Researcher: The target is a toprim domain-containing protein from the Rhizobium/Agrobacterium group, possibly just one domain of it: MLFRFGAIDALRLCVTEAAIDAMSLAAFEGLREGSLYLSTGGGWSPNTEAAIRRRAVRLGTQLVAATDANIQGETFASRLRDIADEAGCDWLRLTPPADDWNDALRAREAEKKQRENVGRRGLPHARRSRQG

The starting binder is a nanobody, numbered sequentially along its chain: QVQLVESGGGLVQAGGSLRLSCGASGTISGIDNMGWYRQASGKQRELVASINSRGKTRYADSVKGRFTISRDNAKNTVYLQMNSLKPEDTAVYYCKANVAEGYDSGEYWGQGTQVTVSS

How does it sit?

Modeller: All structures and binding effects here are computed, not measured. CDR3 lies along the target's strand from Asp90 to Arg93, with binder Lys96 forming a salt bridge to Asp90. Asn33 in CDR1 hydrogen-bonds to the same aspartate. CDR2 covers the helix end and loop from target Asp85 to Gly88, while framework Leu47 rests against target Leu59.

Researcher: The first trial is R58K. This CDR2 arginine hydrogen-bonds to the backbone of target Val57 and Ala87 and lies against Leu59 and Gly88. How does the swap alter recognition?

Modeller: Predicted recognition worsens sharply, and no reliable binding arrangement emerges. Lysine keeps the charge but probably cannot bridge two backbone sites as arginine's broad guanidinium group does.

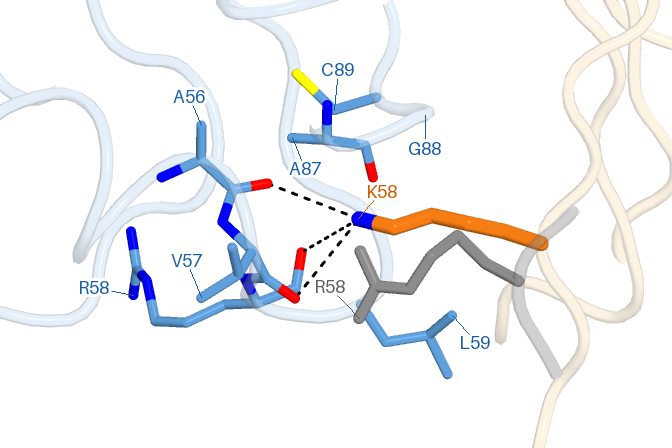
R58K near target Val57, Leu59, Ala87 and Gly88, with the old side chain gray, the new one orange and the target blue. Only one of the repeated predictions is pictured each time, with dashes for its possible hydrogen bonds; only those that persist from model to model count as bonds in the text.

Researcher: In CDR2, Asn52 hydrogen-bonds to the backbone of target Asp85. With N52F, would the complex be more or less stable?

Modeller: About equally stable, as modelled, so the starting design stays. The ring settles against target Gly88 and Cys89, and binder Asp32 gains a salt bridge to target Arg81. These gains may offset the lost hydrogen bond.

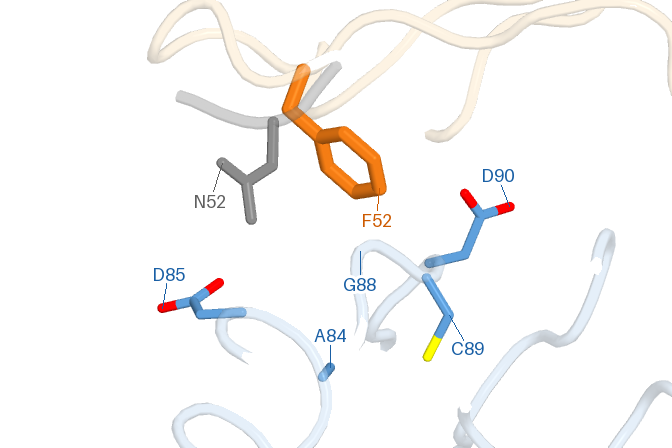
N52F beside target Asp85, Gly88 and Cys89.

Researcher: Ile28 in CDR1 has no lasting target contact. Does I28T favour or disfavour binding?

Modeller: It is predicted to favour binding and becomes the best design so far. Threonine makes no lasting contact either, so the interface doesn't explain the gain.

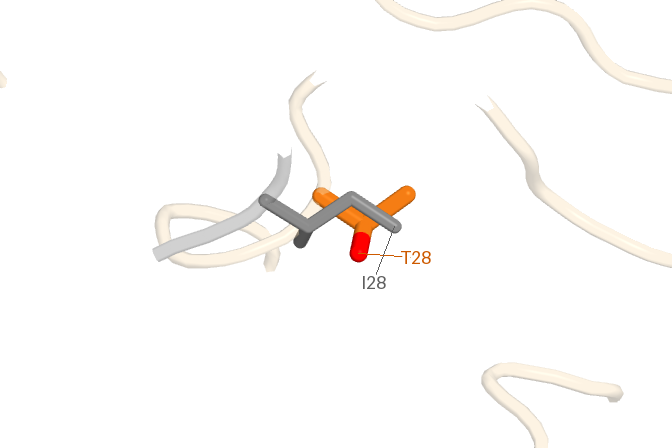
I28T, with no target residue close enough to draw.

Researcher: R58Q+V99W changes that bridging arginine and a CDR3 valine that grazes target Leu92. Keep or toss?

Modeller: Toss; predicted binding is far worse, and the binder cannot be placed with confidence. Losing the arginine is a plausible cause, given the lysine result, but the bulky tryptophan could contribute too.

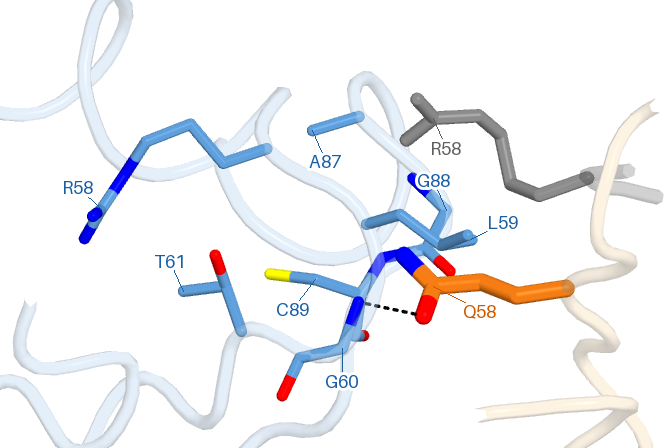
R58Q near target Leu59, Ala87 and Gly88.

Researcher: Is V99I+E101R worth pursuing? Val99 skims target Leu92, while Glu101, also in CDR3, pairs with target Arg81 and leans on Trp91.

Modeller: Yes, it is predicted to bind better, and both swaps join I28T in the best design so far. Ile99 still only skims Leu92. Arg101 forms a salt bridge with target Glu74 and lies against Trp91 and Arg93, despite sharing the latter's charge. Binder Asn33 adds a hydrogen bond to the backbone of target Cys89. The arginine's reach looks useful, though neither swap is tested alone.

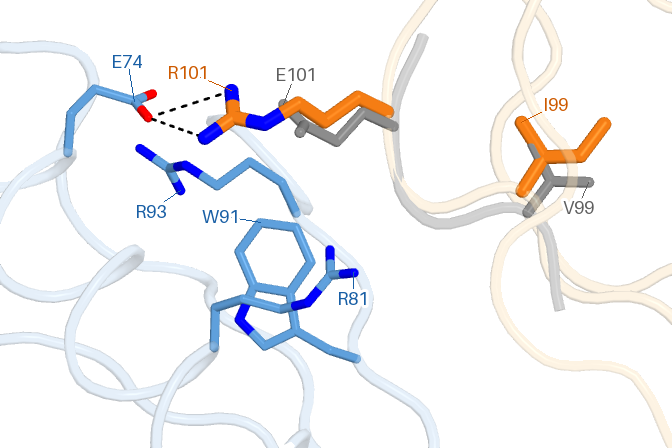
E101R and V99I, with target Glu74, Arg81, Trp91 and Arg93.

Researcher: In the best design so far, CDR2's Arg54 just brushes target Asp85, and CDR3's Gly106 brushes target Leu92. Does R54K+G106T help or harm?

Modeller: Neither, in the prediction, so it isn't carried forward. Lys54 makes a salt bridge with Asp85 and Thr106 stays marginal, but binder Ala100 loses its contact with target Trp91 and its backbone hydrogen bond to Arg93. Gains and losses may cancel.

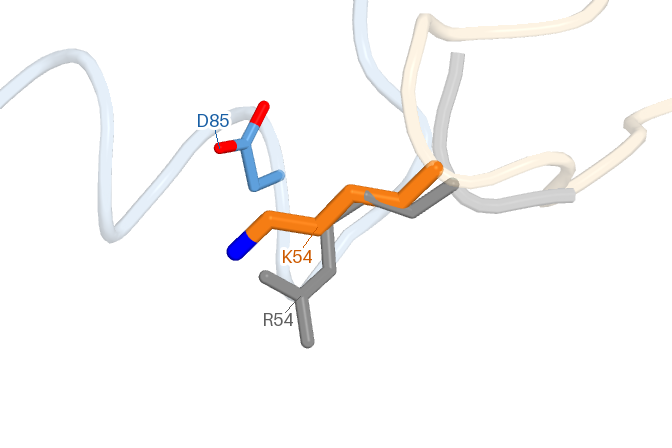
R54K beside target Asp85.

Researcher: Tyr59 in CDR2 lightly touches target Leu59, and Ser105 in CDR3 lightly touches target Leu92 and Arg93. What does Y59N+S105R do to recognition?

Modeller: Computed recognition worsens, and the pair is dropped. Arg105 lies against Leu92, but Asn59 has no steady contact, and binder Asn33 loses its bond to target Cys89. A positive charge near target Arg93 may be unwelcome, though either swap could be responsible.

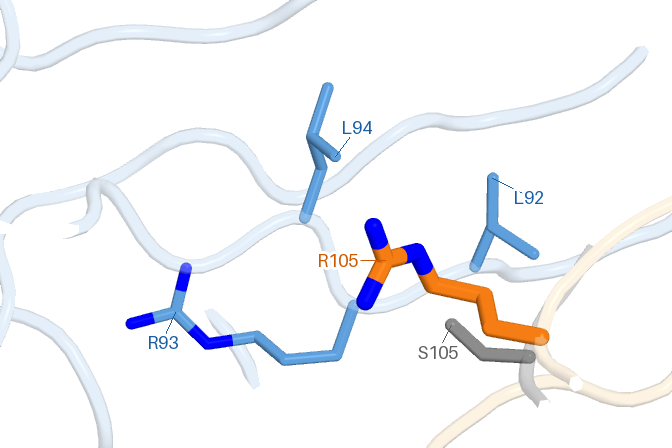
S105R beside target Leu92, Arg93 and Leu94.

Researcher: R58V+A100V replaces the bridging arginine and the CDR3 alanine, which rests on target Trp91 and pairs backbone to backbone with Arg93. More stable or less?

Modeller: Less stable, as modelled, so both are left out. The binder shifts: Val58 touches only target Gly88, and Val100 meets Trp91 and Arg93 without the backbone bond. Binder Asp32 also loses the salt bridge it has with target Arg81 in the best design so far. Losing hydrogen bonds at both swapped sites probably loosens the fit.

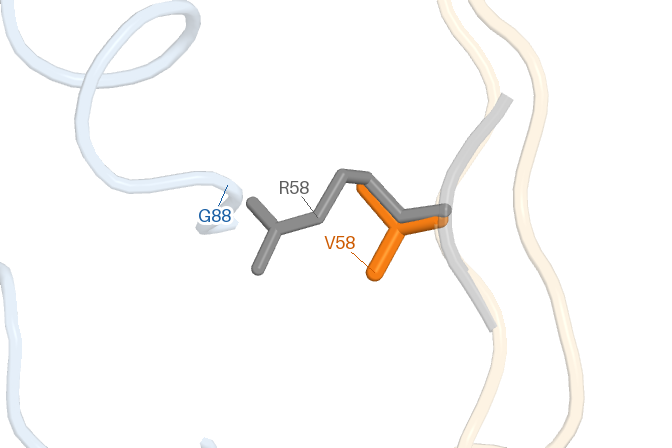
R58V near target Gly88, with the old binder laid onto the new pose.

Researcher: S105W changes only the serine at the edge of target Leu92 and Arg93. Does it favour binding or disfavour it?

Modeller: It strongly disfavours predicted binding and is discarded. No dependable arrangement appears, so the cause is uncertain, but a large ring may crowd the strand or disturb CDR3's shape.

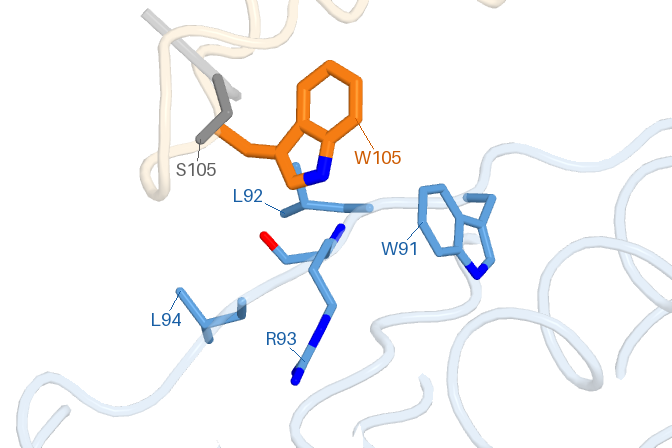
S105W laid onto the earlier design's pose, beside target Trp91 through Leu94.

Researcher: Binder Asn33 hydrogen-bonds to target Cys89 and Asp90, and Ala100 sits against target Trp91 and Arg93. N33L+A100W: keep or toss?

Modeller: Either; predicted binding is about unchanged, and the best design so far stands. Leu33 touches Asp90 but gives up both hydrogen bonds. Trp100 spreads across target Arg81, Ala84, Asp85 and Trp91, hydrogen-bonding to Trp91's backbone. That broader contact may compensate for polar losses, which include the salt bridges to target Arg81 and Glu74.

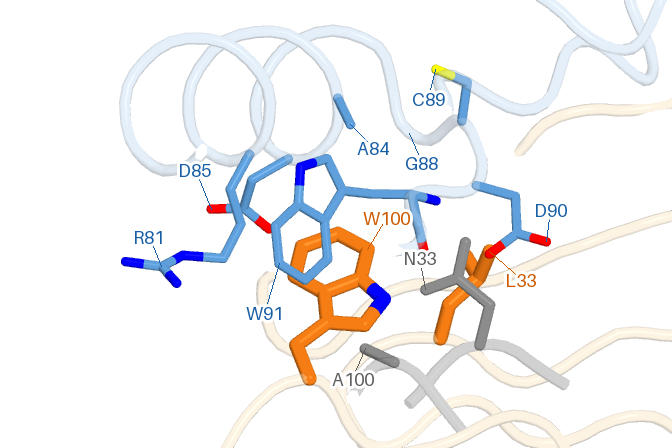
A100W and N33L, with target Arg81, Ala84, Asp85, Cys89, Asp90 and Trp91.

Researcher: Binder Ile99 and Ser105 both graze target Leu92, and the serine also grazes Arg93. Is I99T+S105K worth pursuing?

Modeller: No, it is predicted to bind far worse. Thr99 only brushes Leu92 and Arg93, and Lys105 brushes target Leu94. CDR2 finds new polar contacts, but binder Leu47 leaves target Leu59 and Asn33 loses its bond to target Cys89. Another long side chain at 105 is suspect, although the threonine may share the blame.

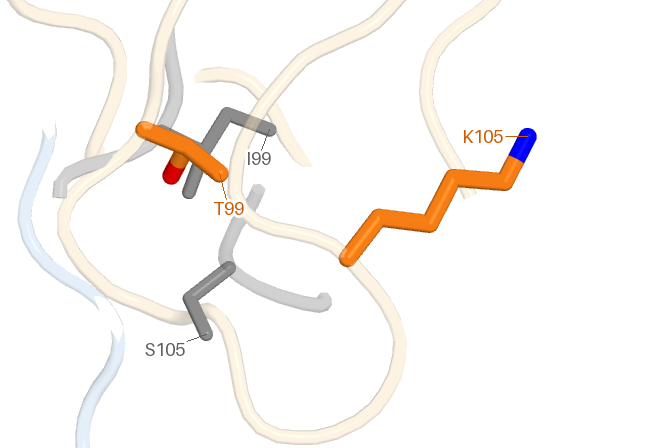
I99T and S105K, with the old binder laid onto the new pose and no target residue close enough to draw.

Researcher: Take A100V alone, where the alanine meets target Trp91 and bonds to the backbone of Arg93. Does it help or harm?

Modeller: It harms predicted binding greatly, leaving no trustworthy placement, and is dropped. Size alone seems an unlikely reason, since tryptophan is tolerated alongside N33L. Valine's branching next to the backbone may hinder strand pairing. Why it fares less badly alongside R58V is unclear.

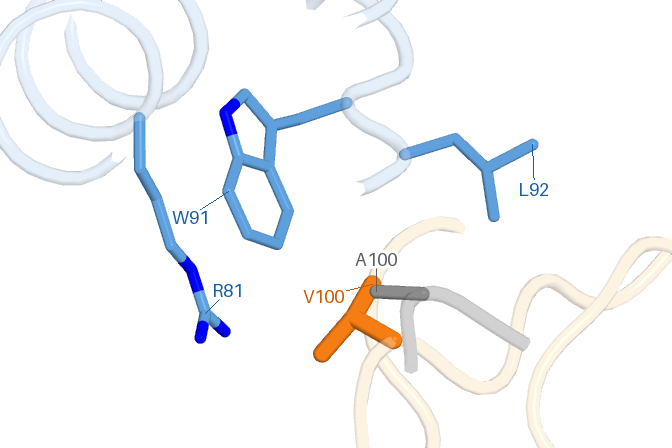
A100V near target Arg81, Trp91 and Leu92.

Researcher: Lys56 in CDR2 hydrogen-bonds to the backbone of target Glu86 and lies along Glu86, Ala87 and Gly88. How does K56R affect recognition?

Modeller: Modelled recognition worsens, so lysine stays. Arginine retains the hydrogen bond and the Gly88 contact but no longer lies snugly along Glu86 and Ala87. The slimmer lysine probably follows this helix end better.

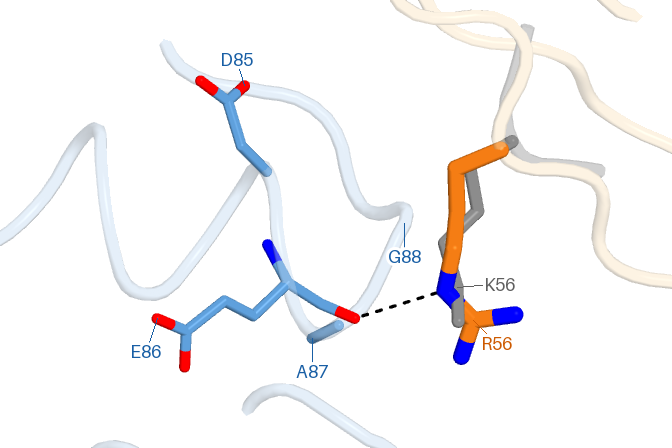
K56R beside target Glu86, Ala87 and Gly88.

Researcher: Asp32 in CDR1 forms the salt bridge with target Arg81. Would D32Q make the complex more or less stable?

Modeller: Much less stable, by the prediction, so aspartate stays. The variant has no well-defined position on the target. Glutamine is longer and neutral, and the loss of charge pairing is a likely cause.

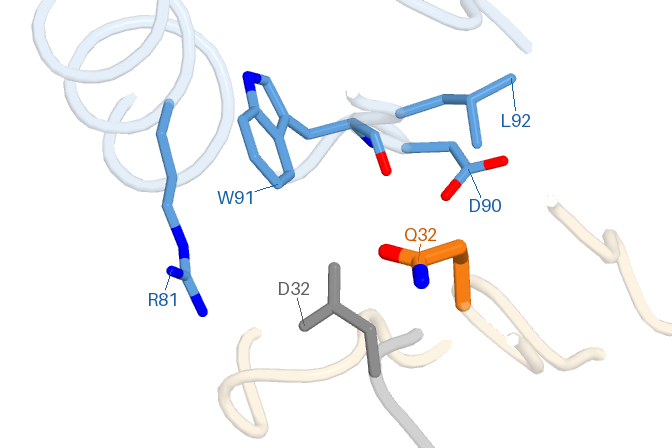
D32Q near target Arg81, Asp90 and Trp91.

Researcher: Asn98 in CDR3 rests against target Asp90 and hydrogen-bonds to the backbone of Trp91. Does N98I favour or disfavour binding?

Modeller: It favours predicted binding and is carried forward. Isoleucine keeps the Asp90 contact and adds one with target Leu92. That hydrophobic contact seems to outweigh losing both this hydrogen bond and the one from binder Asn52 to target Asp85.

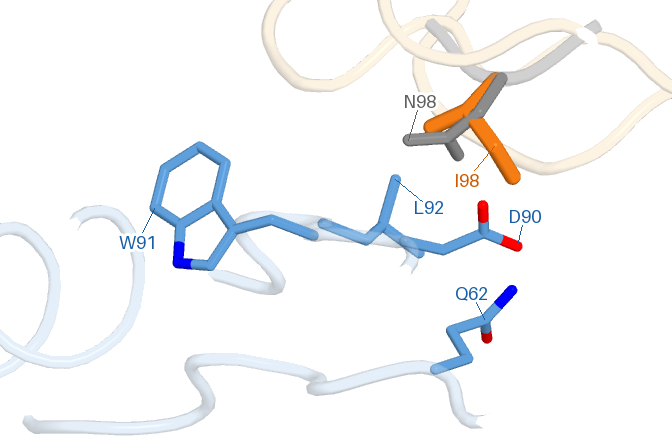
N98I with target Gln62, Asp90, Trp91 and Leu92.

Researcher: Which design is best overall?

Modeller: The one carrying I28T+N98I+V99I+E101R. It has a confidently modelled interface and is predicted to bind far better than the start: QVQLVESGGGLVQAGGSLRLSCGASGTTSGIDNMGWYRQASGKQRELVASINSRGKTRYADSVKGRFTISRDNAKNTVYLQMNSLKPEDTAVYYCKAIIARGYDSGEYWGQGTQVTVSS

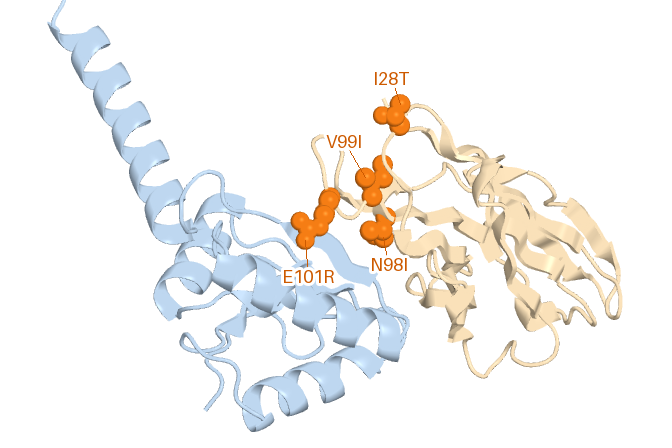
The whole final complex, with the target pale blue, the binder pale orange and the side chains that differ from the start as orange spheres.

Researcher: What does this target want from a binder?

Modeller: The predictions favour Arg58 bridging the backbone of target Val57 and Ala87, Lys56 along the helix end, and acidic Asp32 facing target Arg81. On the strand, they favour hydrophobic Ile98 against target Leu92 and Ala100 pairing with the backbone of Arg93. Arg101 reaching target Glu74 also looks useful, though it arrives together with Ile99. Binder Asn33 and Lys96 hold target Asp90 with polar contacts, and Leu47 covers target Leu59.

They argue against replacing binder Arg58, neutralising Asp32, putting valine at 100 or enlarging Ser105. Keeping the charge is no safeguard: exchanging lysine and arginine lowers predicted binding at both 56 and 58.